Point mutations in a minibinder against a phage gp6-like connector protein

The starting design was a helical minibinder of 73 residues, modelled with its second and third helices lying against a phage gp6-like head-tail connector protein from Snodgrassella. All structures and binding outcomes described here were computed, and none was measured.

Target sequence: MRFLTVKQIRDNQRLDTDEEDQLLELIGSTAEAHVIAYLNRPVYVDADEKRAAEEAGAEDGIVVTPDIILSMLITAGYFYAHREDLGRAENAAVPVNAHNLLDLHRKRPMPR

Starting design: SERLRRLFEQLEGLSSNEAAAFIRDNEDAFEEAFRELGIEDPAAGNMLVLRSNMLAKRTGQSVADAFEEILRQ

Here is the predicted structure of the unmutated complex.
């Protein structure tokens, strides 16, 4: 997990114990991957990582911002809430409010 | 697949927290197995495995059988 912490996810879900911390780690990594896929561009933890990637030839990357972090937390909360559903959670779209936070950063034809 | 079945055997009896740790510790093996099934998003595959582990515990079926049941949905 590169952007979130287990504590952030636990606090966002109002969990009081560390009994599910390994589960939260996997859910958090899943949420990060889904948000990055939606952005369709490299996302870096800090300016040093971005600079190193650009020197290696990367383009169109961004350094993570608080609204991206919030989108990741919303997505992780969605996956946690649906962890026991029998449906195919892998096909679940990023929640609409999570998408709204990402749209300004997403690599696609921008509205104006 | 044979690889995924071997991984599922190791999941039997694990809690969801232990299963999540096992999936993370075997990330590459799971990714390869998912690709063989046409599941190109490893994160989606991992959630299917977690849900299979939970379903197997609830019903008493094997993790592999639970996984196939979930895939049919």
């Amino acid at each position: 997990m590169r952007f979130l912490t287990v504590k952030q996810i636990r606090d966002n879900q109002r969990l009081d114990t560390d009994e599910e911390d390994q589960l939260l780690e996997l859910i958090g990594s899943t949420a990060e991957a889904h948000v990055i896929a939606y952005l369709n561009r490299p996302v870096y933890v800090d300016a040093d990582e971005k600079r190193a990637a650009e020197e290696a030839g990367a383009e169109d990357g961004i350094v993570v911002t608080p609204d991206i972090i919030l989108s990741m937390l919303i997505t992780a909360g969605y996956f946690y809430a649906h962890r026991e559903d029998l449906g195919r959670a892998e096909n679940a779209a990023v929640p609409v409010n999570a998408h709204n936070l990402l749209d300004l950063h997403r690599k696609r034809p921008m509205p104006r | 697949s044979e690889r995924l079945r071997r991984l599922f055997e190791q999941l039997e009896g694990l809690s969801s927290n232990e299963a999540a740790a096992f999936i993370r510790d075997n990330e590459d093996a799971f990714e390869e197995a998912f690709r063989e099934l046409g599941i190109e998003d490893p994160a989606a595959g991992n959630m299917l495995v977690l849900r299979s582990n939970m379903l197997a515990k609830r019903t008493g079926q094997s993790v592999a059988d639970a996984f196939e049941e979930i895939l049919r949905q």

Binder helix 2 met the beginning of a target helix. There Asn17 hydrogen bonded to the backbone of target Asp21, Gln22 and Leu23, while binder Ala20, Ala21, Ile23 and Arg24 together covered target Gln22, Leu23, Glu25 and Leu26. Along binder helix 3, Ala43 and Met47 rested on target Thr30, Asn46 on target Leu26, and Leu50 on target Leu23 and Leu26. Farther on, binder Arg51, Met54 and Leu55 reached a second patch, the helix end and loop running from target Arg83 to Ala89.

The first mutant was R58G, and the computed binding call was weaker than the starting design. Arg58, on binder helix 3, had only grazed target Glu84 and Leu86, yet with glycine the binder could not be placed reliably. Such light contacts hardly explain the loss. Glycine may have destabilized the helix, or removed a useful positive charge near an acidic patch.

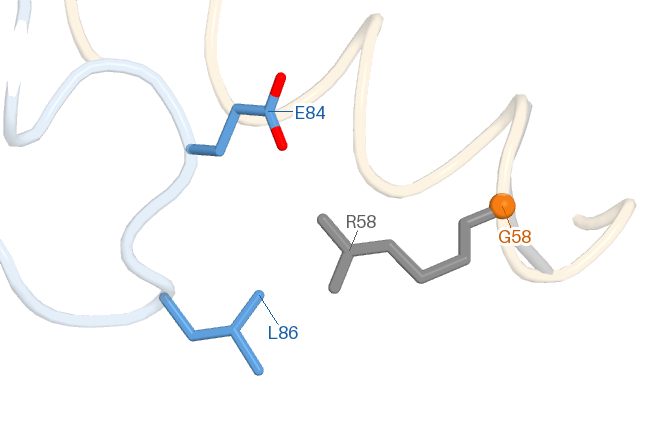
R58G laid onto the earlier design's pose near target Glu84 and Leu86, with the old side chain in gray, the new residue in orange and target residues in blue. The close-ups each come from a single predicted structure, whose polar contacts are dashed; the text follows the consensus of the predictions, so the two can differ.

When N17K was introduced into the starting design, predicted binding declined sharply. Asn17 had lain against target Glu20 and Gln22 while bonding to the backbone at the start of the target helix, and the lysine mutant had no dependable pose. A positive charge might seem suited to this acidic stretch, but lysine probably could not reproduce the hydrogen bonding geometry of a short amide.

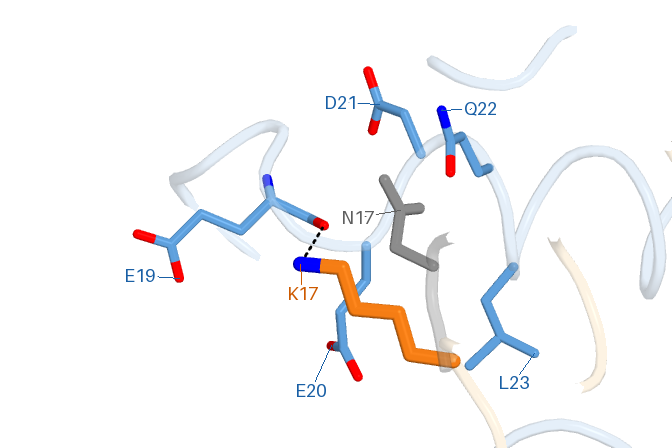
N17K beside target Glu19, Glu20, Asp21, Gln22 and Leu23.

In the computational screen, R24T was predicted to leave binding about unchanged. Arg24, on binder helix 2, had hydrogen bonded to target Gln22 and leaned on Glu25, whereas threonine made no lasting contact. The arginine's interactions therefore seemed to bring little net benefit. The mutation was not kept.

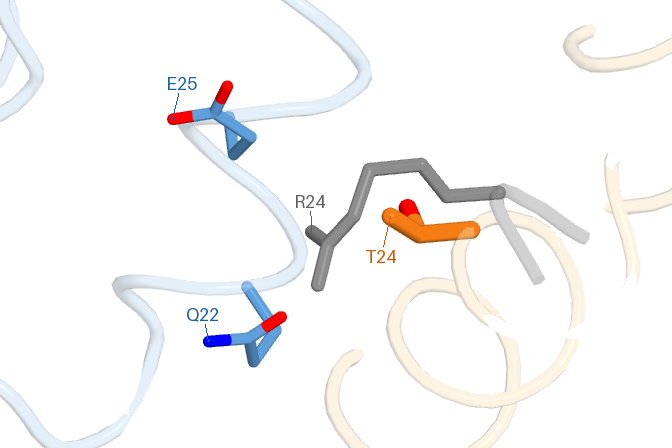
R24T with target Gln22 and Glu25.

A44H was expected to leave binding much as it was. Neither alanine nor histidine at this helix 3 position touched the target consistently, so the added ring apparently had nothing to engage. Ala44 stayed.

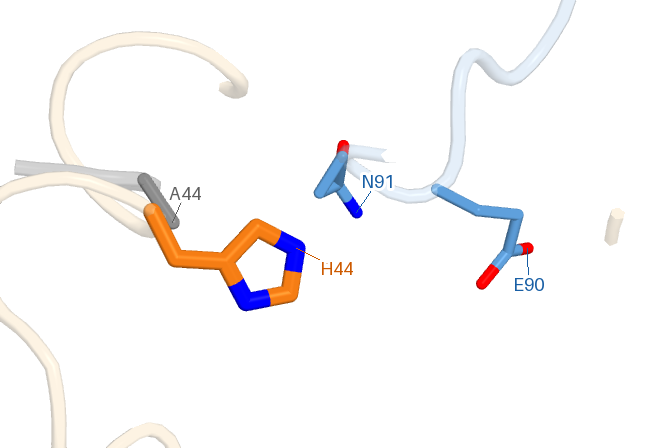
A44H with target Glu90 and Asn91.

The computed binding verdict for R24Q was steady. Glutamine gave up the arginine's hydrogen bond to target Gln22, formed one to Ser29, and lay against Glu25 and Leu26. Elsewhere, binder Met47 reached target Phe79 and binder Ala20 lost target Gln22. These exchanges appeared to cancel, and the starting design was retained.

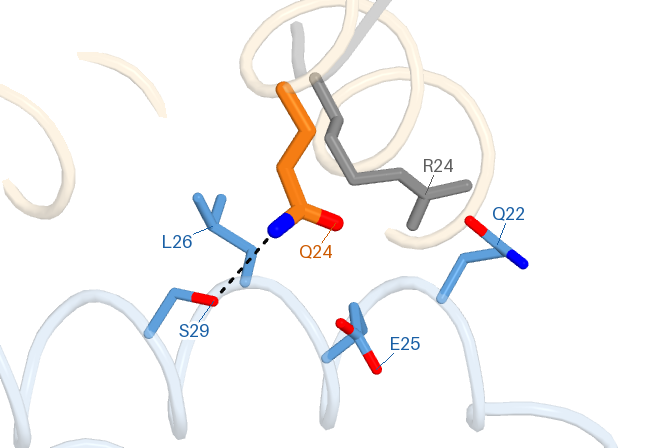
R24Q among target Gln22, Glu25, Leu26 and Ser29.

With L71S, the modelled complex held about as well as before. Leu71, on binder helix 4, had just brushed target Arg88, and serine made no regular contact. Binder Arg24 gained target Leu26, and binder Ala43 and Met47 gained target Phe79, while binder Ala20 and Asn46 lost target Gln22 and Leu26, respectively. Position 71 seemed peripheral to binding, and the mutation was set aside.

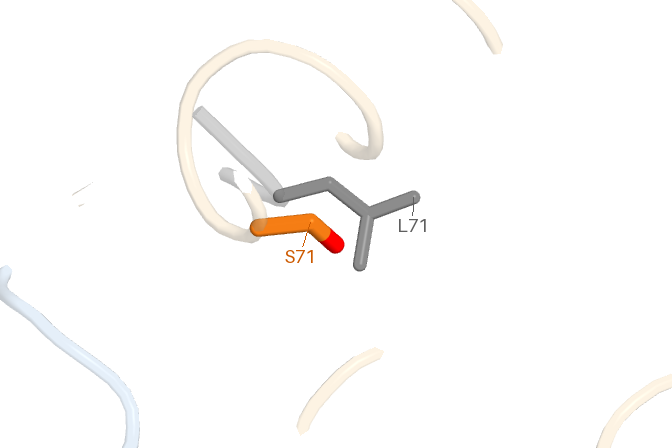
L71S, with no target residue near enough to be drawn.

For A43H, the computed binding call was improved. Early in binder helix 3, alanine had reached only target Thr30, whereas histidine spread across Ser29, Thr30 and Ala33. Binder Met47 also gained target Leu26 and Leu86, and binder Arg58 formed a salt bridge with target Glu84, although binder Leu55 lost target Leu86. The ring plausibly covered a surface of small side chains that alanine had left open, and the shifts along the helix may have helped too. A43H was carried forward.

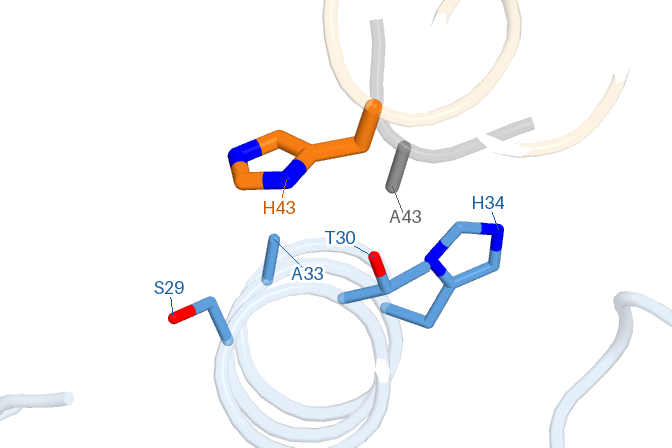
A43H against target Ser29, Thr30, Ala33 and His34.

When N17L was introduced into the best design so far, predicted binding fell steeply. In that design Asn17 bonded to the backbone of target Glu19 as well as Asp21, Gln22 and Leu23. With leucine, no trustworthy arrangement of the complex emerged. Leucine is close to asparagine in size but its side chain cannot hydrogen bond, which pointed to the amide as the important feature.

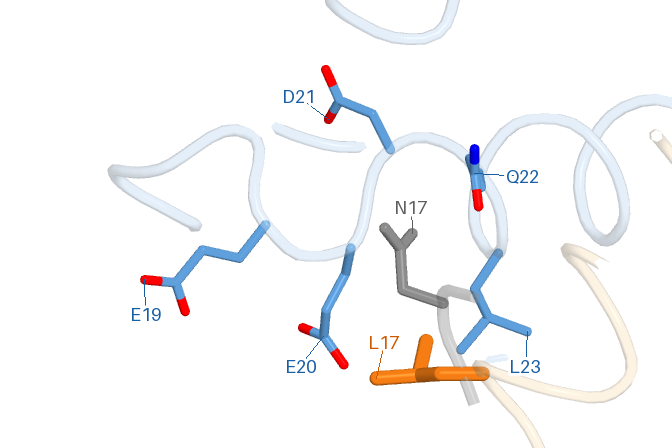
N17L beside the target stretch from Glu19 to Leu23.

The screen predicted that L50K would weaken binding greatly. Leu50, in the middle of binder helix 3, had rested on target Leu23, and the mutant's placement was uncertain. Lysine presumably brought a charge into a hydrophobic contact, where it would have to shed water without a compensating partner. Leu50 was retained.

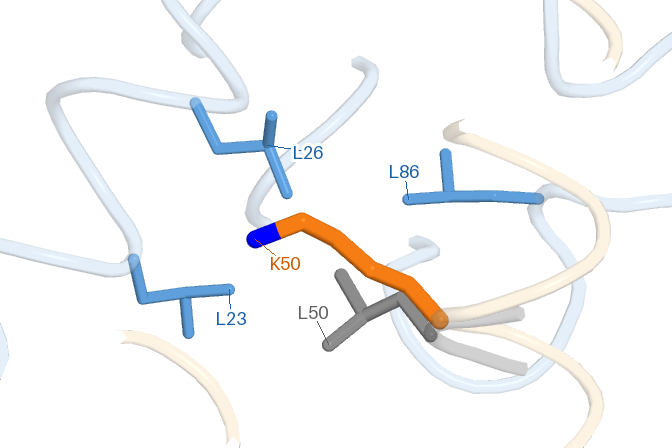
L50K laid onto the earlier design's pose, with target Leu23, Leu26 and Leu86.

R24L was expected to improve binding by a large margin. Leucine lost the arginine's hydrogen bond to target Gln22, kept the contact with Glu25 and added Leu26. The likely gain was nonpolar contact with that target leucine and the carbon portion of the glutamate. Glutamine had reached the same residues without benefit, albeit before A43H was present, suggesting that hydrophobic character mattered as well as reach. The best design so far became R24L/A43H.

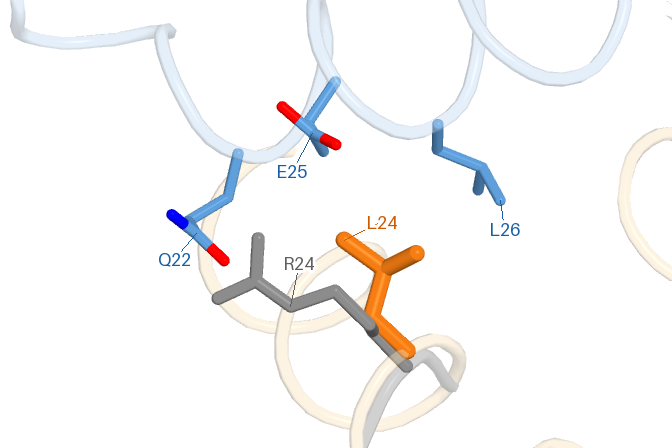
R24L with target Gln22, Glu25 and Leu26.

The predicted binding verdict for N17M was much worse. The asparagine's bonds to the target backbone had persisted in R24L/A43H, but the methionine mutant could not be positioned with confidence. Like lysine and leucine, methionine lacks an amide that both donates and accepts hydrogen bonds, and its flexibility was apparently no substitute.

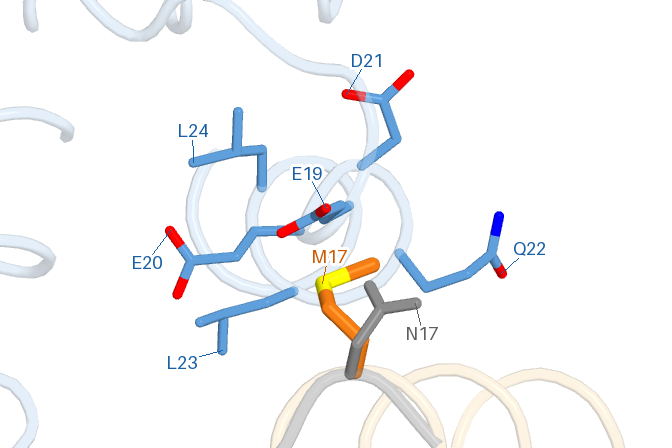
N17M laid onto the earlier design's pose, with target residues Glu19 through Leu24.

Owing to S16Y, the modelled complex weakened greatly. Ser16, on binder helix 2, had made only glancing contact with target Leu23, and tyrosine instead leaned on target Arg83. Binder Leu24 gained target Gln22 and binder His43 gained target Ser29, but binder Asn17 lost its bond to the backbone of target Asp21, and the salt bridge from binder Arg58 to target Glu84 disappeared. The bulky ring may have nudged the binder away from these polar interactions. It was not kept.

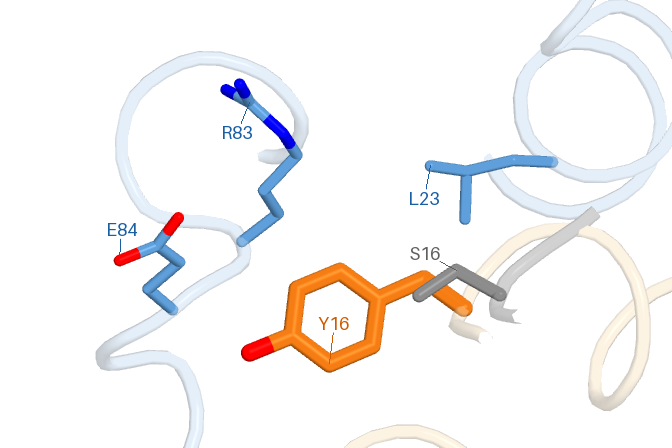
S16Y near target Leu23, Arg83 and Glu84.

For H43Q, the computed binding call was far weaker than the best design so far. Glutamine touched target Thr30 and Ala33, just as histidine did in that design, so the contacts did not explain the drop. A flat, rigid ring may have fitted this surface better than a flexible amide.

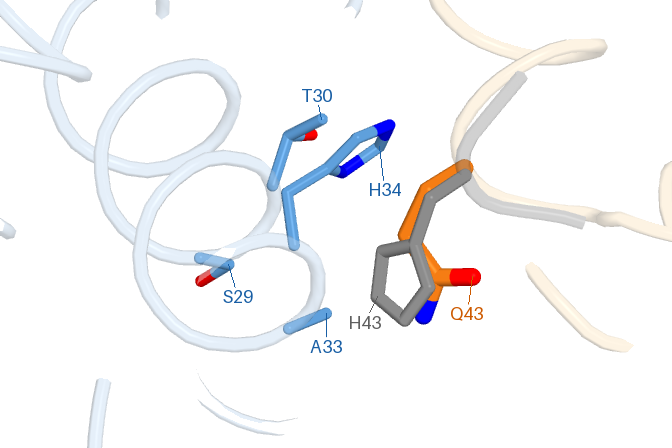
H43Q with target Ser29, Thr30, Ala33 and His34.

When H43G was introduced, predicted binding declined. Glycine lost target Ala33 and kept only a faint contact with Thr30, and it may also have loosened binder helix 3. The penalty was smaller than for glutamine, so simply filling the space did not appear to account for histidine's advantage. His43 stayed.

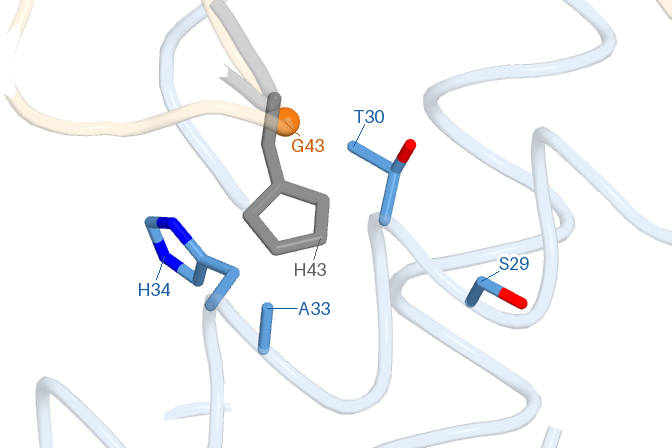
H43G with target Ser29, Thr30, Ala33 and His34.

In the screen, L48G was predicted to leave binding essentially unchanged. Leu48, on binder helix 3, had only skimmed target Gly87, and glycine made no persistent contact. The salt bridge between binder Arg58 and target Glu84 was also lost, which suggested that it was not critical by itself. The mutation was not carried forward.

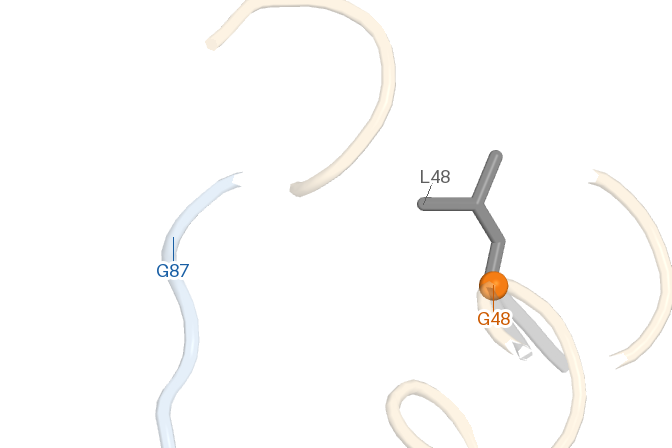
L48G near target Gly87.

R51M was expected to weaken binding. Arg51, on binder helix 3, had lain against target Asp85 and hydrogen bonded to its backbone. Methionine settled instead on Leu86 and Gly87 in the adjoining target loop. That contact apparently did not make up for losing a hydrogen bond donor and a positive charge at the acidic end of a target helix, and Arg51 was retained.

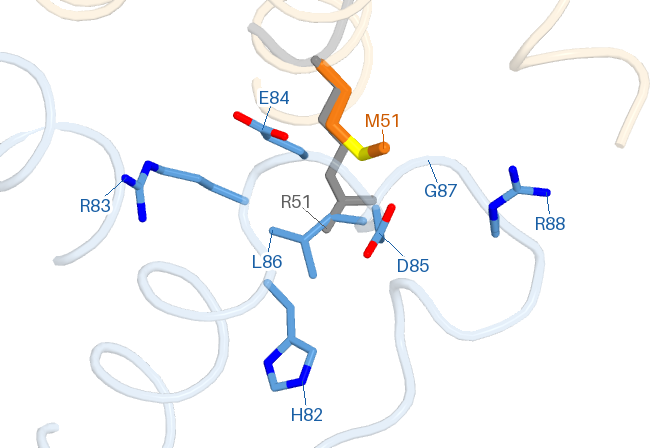
R51M beside the target segment from His82 to Arg88.

The computed binding verdict for S16E was improved. Where serine had scarcely reached target Leu23, glutamate lay against Leu23 and Arg83 and formed a salt bridge with that arginine. Binder Leu48 gained contact with target Gly87, while binder Met47 lost target Thr30. The new carboxylate also sat near target Glu20, but the favorable pairing seemed to outweigh that repulsion. Unlike tyrosine, glutamate engaged target Arg83 with the hydrogen bonds of binder Asn17 intact. S16E joined the best design so far.

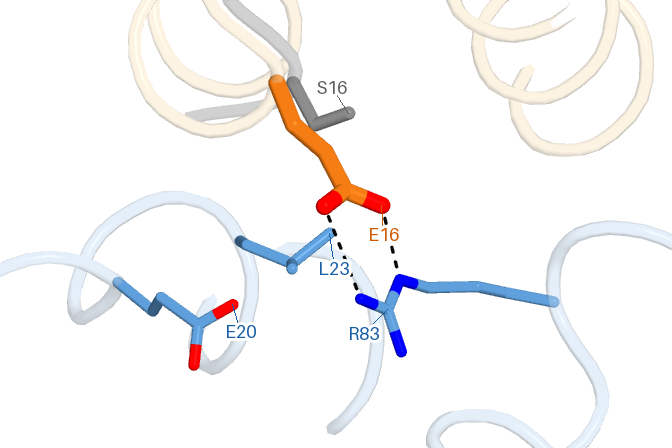
S16E with target Glu20, Leu23 and Arg83.

Owing to L24V, the modelled complex weakened. Leucine had covered target Glu25 and Leu26, whereas the shorter valine only brushed Leu26. Binder Arg51 gained target Leu86, but binder Ala20 lost target Gln22 and binder Leu48 lost target Gly87. Hydrophobicity without enough reach seemed insufficient, and valine's branching near the backbone is also less suited to a helix. Leu24 stayed in the binder.

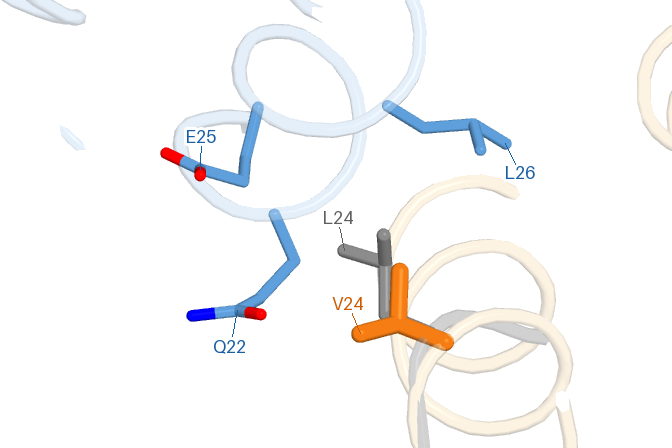
L24V with target Gln22, Glu25 and Leu26.

The best design overall was S16E/R24L/A43H. It was predicted to bind far better than the starting design, and its interface was modelled with confidence.

Final design: SERLRRLFEQLEGLSENEAAAFILDNEDAFEEAFRELGIEDPHAGNMLVLRSNMLAKRTGQSVADAFEEILRQ

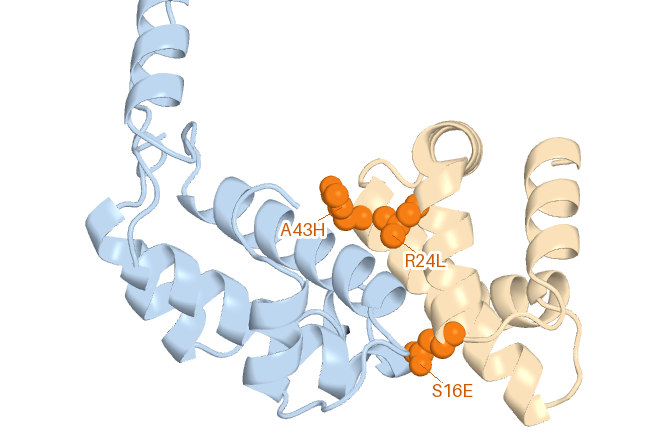
The whole final complex, with the target in pale blue, the binder in pale orange and the side chains changed by S16E/R24L/A43H as orange spheres.

Against this target, the predictions favored a binder that held the start of the helix at target Asp21 through backbone hydrogen bonds and covered target Leu23 and Leu26 with nonpolar side chains. Asparagine at binder position 17 supplied those bonds, and every replacement tried there was predicted to be far worse. Leucines at binder positions 24 and 50 supplied nonpolar cover, and histidine was the best residue tried at position 43, over target Thr30 and Ala33. At the second patch, the predictions favored complementary charges: binder Glu16 for target Arg83, and binder Arg51 and Arg58 near target Glu84 and Asp85, although the salt bridge from Arg58 did not itself appear essential.

In the binder, the predictions argued against lysine at position 50, a bulky aromatic ring at 16, shortening leucine to valine at 24, glutamine or glycine at 43, methionine at 51 and glycine at 58. The mutations tried at positions 44, 48 and 71, which had little contact with the target, made little computed difference.